# Side-chain replacements in a minibinder against an Imm33-like protein

The target was an Imm33-like domain-containing protein from an unclassified Hyphomonas, and the binder was a helical 91-residue minibinder.

Target sequence: MKDPSPVQTARIVFPPASAHPDILLAHSGLPEELAGWIRQYFLAAVAAGNRITPGEPVQVGWMLVEPRPEADGSLALWEPDFTAMPIVWTRGIDRTAWAFSQQRAVCDAMNTAPVFPSLRDGAVVSPGFAAIHDTFMMMREAPKGGNSGWQVKQLKDPAKEGTMLSLYEVALQTRAVLPYLALPPGTVVARTGVAVEIELGEKHLSSKDHPLLASLVRV

Starting binder: MKKLKKIIKELRKAVKSGDEERAYELLEELVKEAEKNGYTLIQLFLLILLFFQDPEEFEEMFDMAMDDDDGDDDDDDLRDLFKYMLDLFSI

Co-folded model of the target and the binder:
């Protein structure tokens, strides 16, 4: 079986005046740019007067990470592993960092700023969400309260009214929705197992001629 | 365009019967057929959604788009249909 990549740990040390515990970022070889972004995110949050509290999840992009105490008094970040309800937490930030990178890259390709939902936010999904090779259409309305604005349409039982699921629950059913979740209201995405197309206003991108999108549907 | 409609009808039957292998084959065929006719993937999905949700309305709107000889440009009538469907499924 495949061996896991070695775990590395980056340490965020805060200015002494803040009196804030160090934060540990465990990962399996993230590019320094991604690890650096997460480091700067927490440095800025603490500089703004926020405190990162053990057991209280923090939103990073669309993900929630949970700080947990270490024996030396530092806080390690734990993230969902996307295996079950309720959430199973695992130590590290790999999924958080890669989702952030991917979602930003898609938004950059569409020349738009990301509008991150929380994985706790709701989406309206067709009942019995289809298992036909990650095939769906997504449309985003303006977010409202705990509703992300996303509607996810699938081929199975399409005549039925949708149900509200958290985005975490949607991603449990298919990870293929992840790259598009930060695209702003007005976005339409259509995906099959081999093709994807994104439309926002007058901008259109297709996996047929855009390398990033092609990589998202490659086998 | 009549071929596209025929395959969409076969797809609906496969989906309703739970024949996922057939549905996947038909969907791949649909994507190729839409590409041949210059239609986007989003346009294809709007057609599928309309047909699945209301087959009679789909037939009526599709027949109206094909029967309108005044404009005599089936692409323009279908473009108006897609625009309508996009508005229908948004907000």
């Amino acid at each position: 079986m495949k061996d896991p990549s070695p775990v590395q740990t980056a340490r965020i040390v805060f200015p002494p005046a803040s009196a804030h515990p160090d934060i540990l970022l465990a990962h399996s070889g993230l590019p320094e740019e991604l690890a650096g972004w997460i480091r700067q995110y927490f440095l800025a949050a603490v500089a703004a007067g926020n405190r990162i509290t053990p057991g209280e999840p923090v939103q990073v992009g669309w993900m929630l990470v949970e700080p947990r105490p270490e024996a030396d008094g530092s806080l390690a970040l734990w993230e969902p592993d996307f295996t079950a309800m309720p959430i199973v937490w695992t130590r590290g930030i790999d999924r958080t960092a890669w989702a952030f990178s991917q979602q930003r890259a898609v938004c950059d390709a569409m020349n738009t700023a990301p509008v991150f939902p929380s994985l706790r936010d709701g989406a309206v999904v067709s009942p019995g969400f289809a298992a036909i090779h990650d095939t769906f259409m997504m449309m985003r309305e303006a977010p409202k309260g705990g509703n992300s604005g996303w509607q996810v349409k699938q081929l199975k039982d399409p005549a039925k009214e949708g149900t509200m699921l958290s985005l975490y629950e949607v991603a449990l059913q298919t990870r293929a929705v992840l790259p598009y979740l930060a695209l702003p209201p007005g976005t339409v995405v259509a995906r099959t197992g081999v093709a994807v197309e994104i439309e926002l206003g007058e901008k259109h991108l297709s996996s047929k001629d855009h390398p990033l999108l092609a990589s998202l549907v490659r086998v | 365009m009549k071929k596209l409609k025929k395959i969409i009808k076969e797809l609906r039957k496969a989906v309703k019967s739970g024949d996922e292998e057939r549905a996947y084959e038909l969907l791949e065929e649909l994507v190729k057929e839409a590409e041949k006719n210059g239609y986007t993937l989003i346009q294809l999905f709007l057609l599928i959604l309309l047909f699945f949700q209301d087959p009679e309305e789909f037939e009526e709107m599709f027949d109206m788009a094909m029967d309108d000889d005044d404009g005599d440009d089936d692409d323009d009538d279908l473009r108006d249909l897609f625009k309508y469907m996009l508005d229908l499924f948004s907000i």

Binder helix 3 lay across the target's strands, with L41 and I42 hydrogen-bonding through their backbones to target E197, and F45 nestled among target T135–M137 and A190–T192. On helix 2, binder E35 formed a salt bridge with target K208. All structures and binding outcomes here were computed, not measured.

## Round 1: E20S/L41I

Incorporating E20S/L41I was predicted to reduce affinity. On helix 3, isoleucine 41 kept the backbone hydrogen bond but lost leucine's packing against target T192 and V196, perhaps because it branches closer to the backbone. Binder position 20 was marginal before and after.

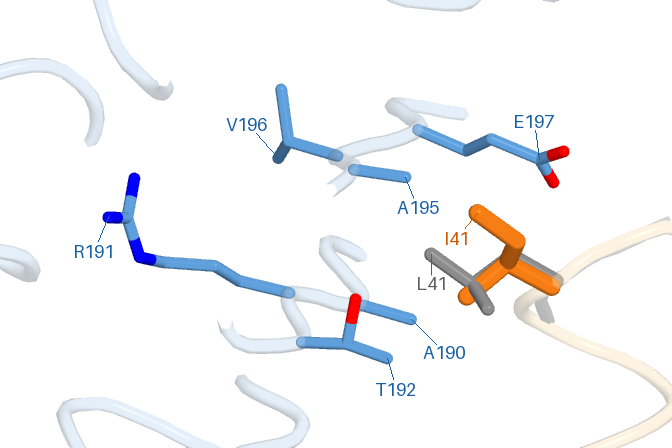
L41I beside target A190–T192 and A195–E197, with the old side chain gray, the new one orange and target residues blue. The close-ups each come from a single predicted structure, whose polar contacts are dashed; a bond that most other predictions lack is treated as absent in the text.

## Round 2: Y24E/V31I/L41A/I42E

The modelled interface after Y24E/V31I/L41A/I42E was far less stable. No reliable pose emerged. Alanine removed most of a well-packed side chain, and glutamate 42 would put negative charge near target E197 and E199. Both are plausible causes, as is losing the ring against target H133.

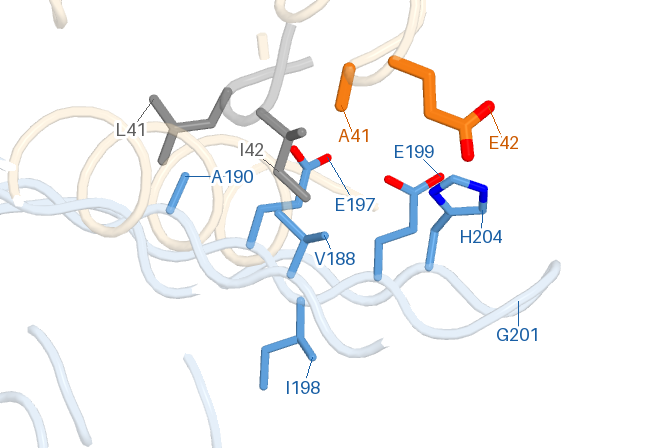
I42E and L41A, overlaid on the earlier pose, near target V188, A190 and E197–E199.

## Round 3: E28D/L86F

The E28D/L86F variant was expected to bind about as well as the working design, still the starting sequence. Aspartate 28 lost a faint contact with target V194, while position 86 went from grazing target V188 to grazing E199. Little seemed at stake at either position.

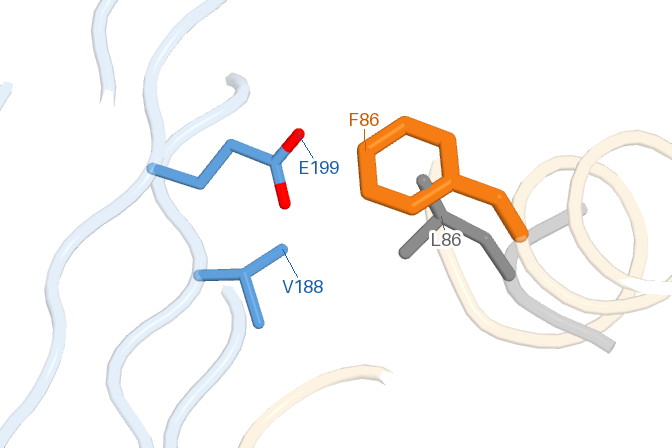
L86F beside target V188 and E199.

## Round 4: K2E/L49M/F52M/I91Y

Incorporating K2E/L49M/F52M/I91Y was predicted to boost affinity, and this became the working design. The terminal isoleucine had contacted target E141. Tyrosine instead lay against target V124, V125, Q151, K153 and G162, with a backbone hydrogen bond to Q151.

On helix 3, flexible methionine 49 added target M137, L155 and P158 to leucine's K153 contact, and position 52 shifted from target L155 to P158. Binder position 2 stayed off the interface. Broader packing probably helped, though no single replacement can take the credit.

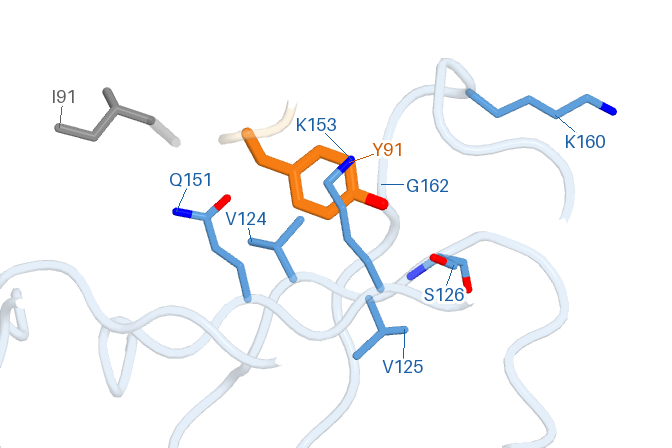
I91Y, with the old binder overlaid on the new pose, near target V124, V125, Q151, K153 and G162.

## Round 5: T40N/L86W

With T40N/L86W, the computed interface was less stable. In the loop before helix 3, asparagine gained a hydrogen bond to target H204 but gave up threonine's packing on target E197. Binder L86 now rested on target M139 and V188, and the bulkier tryptophan found no additional partners.

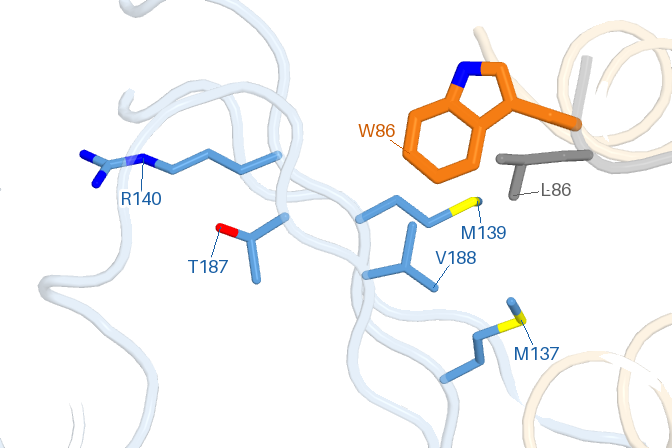
L86W near target M137, M139 and V188.

## Round 6: L41H/Y91T

Against the working design, L41H/Y91T was predicted to bind more weakly. The more polar histidine lost target A190 and V196. Threonine 91 added a hydrogen bond to target Q151 but shed all of tyrosine's packing. One extra bond apparently could not repay the lost surface at the two sites.

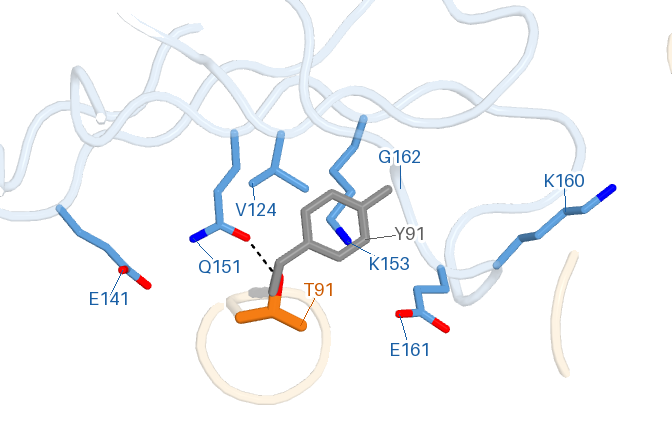
Y91T near target V124, Q151, K153 and G162.

## Round 7: L27I/V31T

Incorporating L27I/V31T left predicted affinity about the same. On helix 2, isoleucine preserved leucine's contacts with target L155 and T192. Threonine, shaped much like valine, only brushed target T192 and A195. The working design stood.

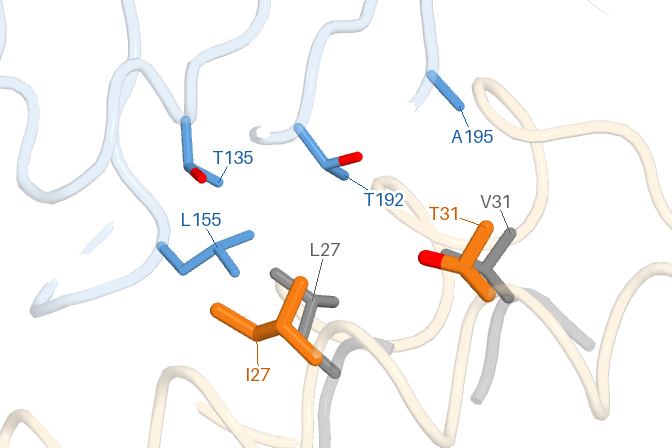
L27I and V31T beside target T135, L155, T192 and A195.

## Round 8: L27K/E35D/I42V/F45L

The interface after L27K/E35D/I42V/F45L was modelled as much less stable. Binder F45 had spanned target T135–M137, L155 and A190–T192, whereas leucine reached only A190. Lysine 27 traded packing on target L155 and T192 for a salt bridge to D134 and a hydrogen bond to T135.

Aspartate 35 kept its salt bridge, and valine 42 still met target V188 and E199. The underfilled site around position 45 is a likely cause, although it was not tested separately.

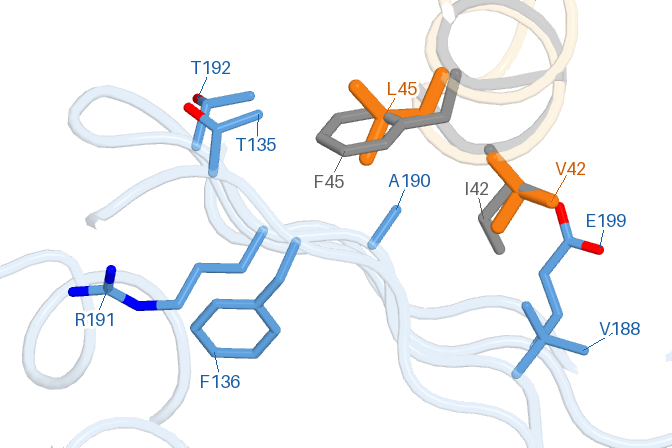
F45L and I42V near target T135, F136, V188, A190–T192 and E199.

## Round 9: Y24M/L41F/I48F/Q53S

The Y24M/L41F/I48F/Q53S variant was expected to bind more weakly than the working design. Phenylalanine 41 gained target T192 but lost A195 and V196, while binder F45 lost target R191 and T192, suggesting that the two rings competed for space. Methionine 24 and serine 53 loosened contacts with target H133 and A159, respectively. Position 48 stayed on target L155.

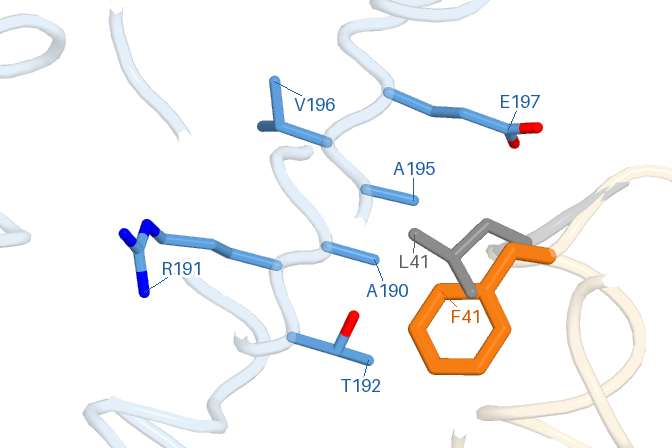
L41F beside target A190–T192 and A195–E197.

## Round 10: E35Y/F45Y/Q53R/F89I

Incorporating E35Y/F45Y/Q53R/F89I sharply reduced predicted affinity. The complex could not be modelled with confidence, so explanations rest on the old contacts. Tyrosine 35 could not form the salt bridge to target K208, and tyrosine 45 might bury an unpaired hydroxyl. Isoleucine also removed the ring at binder 89, which had lain on target K153 and P158.

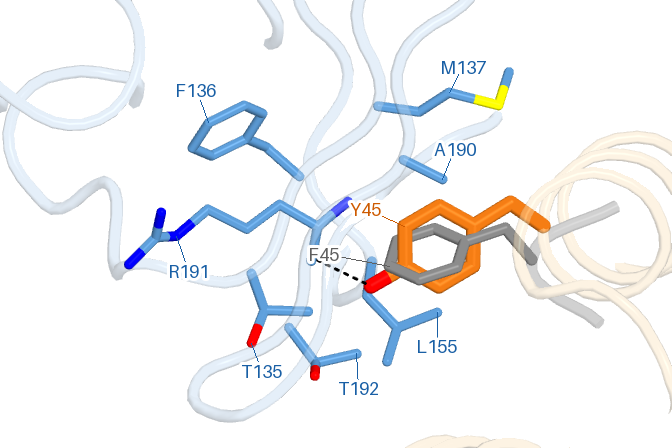
F45Y among target T135–M137, L155 and A190–T192.

## Round 11: V15I/Q53A

After V15I/Q53A, the computed interface was more stable, and both replacements joined the working design. On helix 1, isoleucine kept valine's contact with target K156 and, being one carbon larger, also reached L155. Alanine 53 merely skimmed target P158 and A159, where glutamine had packed on A159. The added hydrophobic contact may explain the gain, but alanine's preference for helices could also have contributed.

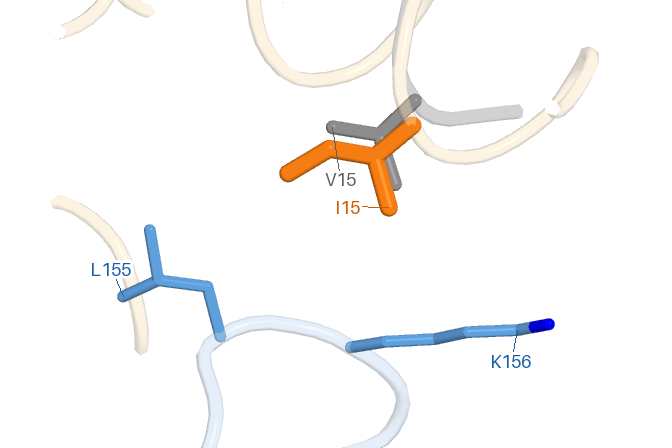
V15I beside target L155 and K156.

## Round 12: E21S/I42Q/I48K/A53P

Relative to the new working design, E21S/I42Q/I48K/A53P was predicted to bind far more weakly. No dependable pose was found. Polar side chains replaced hydrophobic ones against target V188 and L155, and proline may have distorted helix 3. Binder E21 had made no consistent target contact.

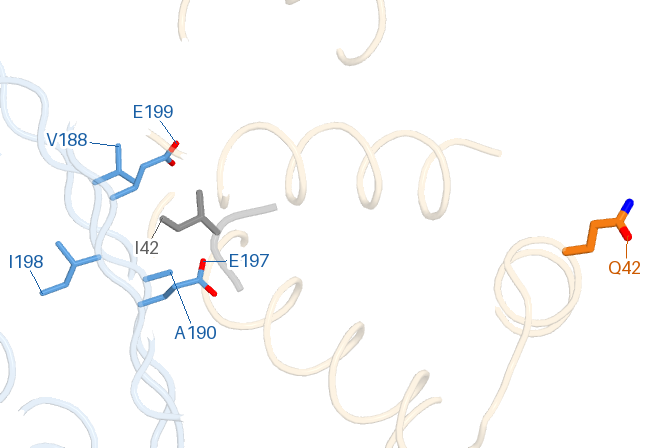
I42Q, overlaid on the earlier pose, near target V188, A190 and E197–E199.

## Round 13: F45M/Y84K

Incorporating F45M/Y84K made little difference to predicted affinity, so neither was kept. Methionine lost target M137, R191 and T192 but held T135, F136, L155 and A190, considerably more than leucine had in round 8. Reach may therefore matter more here than aromaticity. Binder position 84 remained off the interface.

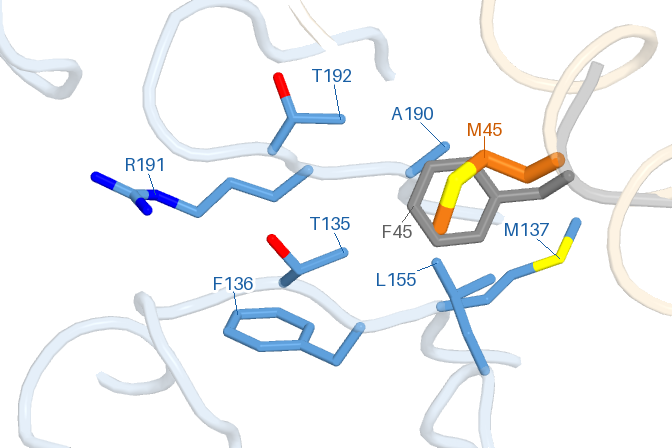
F45M among target T135–M137, L155 and A190–T192.

## Round 14: E20D/E28D/L41I/F89M

The modelled interface after E20D/E28D/L41I/F89M was less stable. Isoleucine 41 lost target A190 and V196, and binder T40 lost its hydrogen bond to target E197. Methionine 89 kept the backbone bond to target K153 without the ring's packing, and aspartate 28 slackened against target V194. Aspartate 20 exchanged packing on target I132 for a salt bridge to K156, which apparently did not compensate.

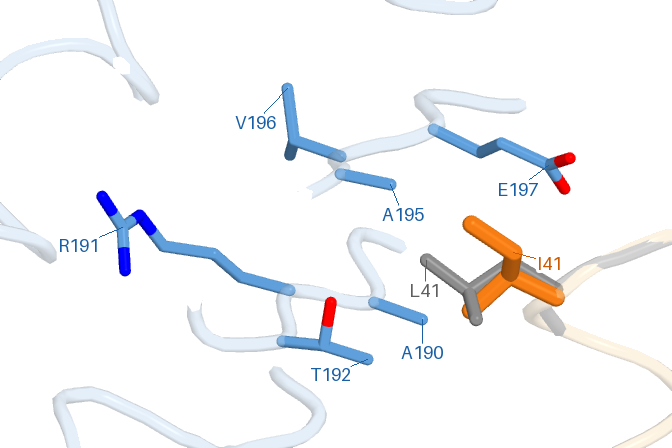
L41I beside target A190–T192 and A195–E197.

## Round 15: L41M/F45S/L46I/I48M

The L41M/F45S/L46I/I48M variant was expected to bind much more weakly than the working design. It yielded no trustworthy pose. Small, polar serine probably left the site around binder 45 empty, although packing against target V196, M137 and L155 could also have suffered from the other replacements.

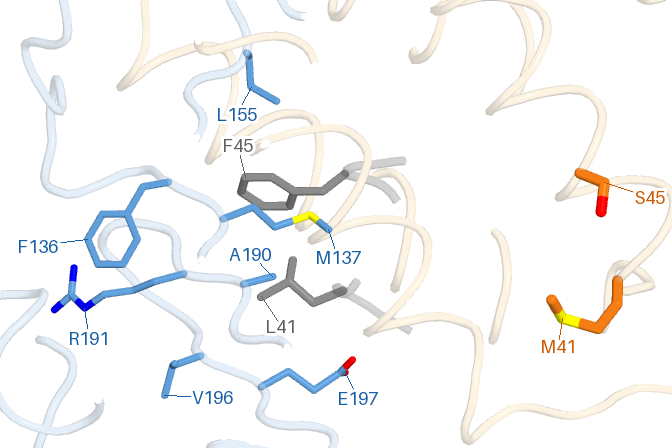
F45S and L41M, overlaid on the earlier pose, near target F136, M137, L155, A190 and V196.

## The resulting design

The best design came from round 11 and carried K2E/V15I/L49M/F52M/Q53A/I91Y. Its interface was predicted with confidence and scored better than the starting one.

Final binder: MEKLKKIIKELRKAIKSGDEERAYELLEELVKEAEKNGYTLIQLFLLIMLFMADPEEFEEMFDMAMDDDDGDDDDDDLRDLFKYMLDLFSY

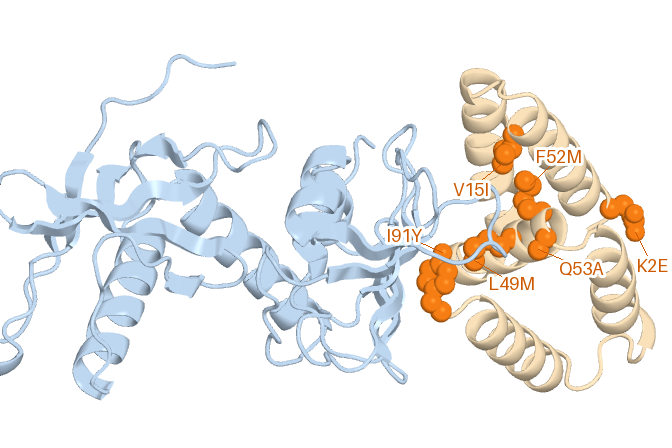
The final complex, with the target pale blue, the binder pale orange and side chains that differ from the start as orange spheres.

## What this target wants

The predictions favored a hydrophobic helix 3 across the target's strands. Binder 41 suited leucine: every alternative with a usable pose lost target V196. Position 42 suited isoleucine, with backbone bonds from both positions to target E197. Position 45 called for a far-reaching nonpolar side chain, either phenylalanine or methionine.

Around that core, the favored design placed binder I15, L27 and I48 against target L155, and M49 and M52 against target P158. Binder F89 and Y91 laid their rings near target K153, while E35 paired with target K208.

The predictions argued against small or polar side chains at binder 41, 42 and 45, and against giving up broad packing for an isolated hydrogen bond or salt bridge. Because replacements always came in groups, these preferences for individual positions remain inferences.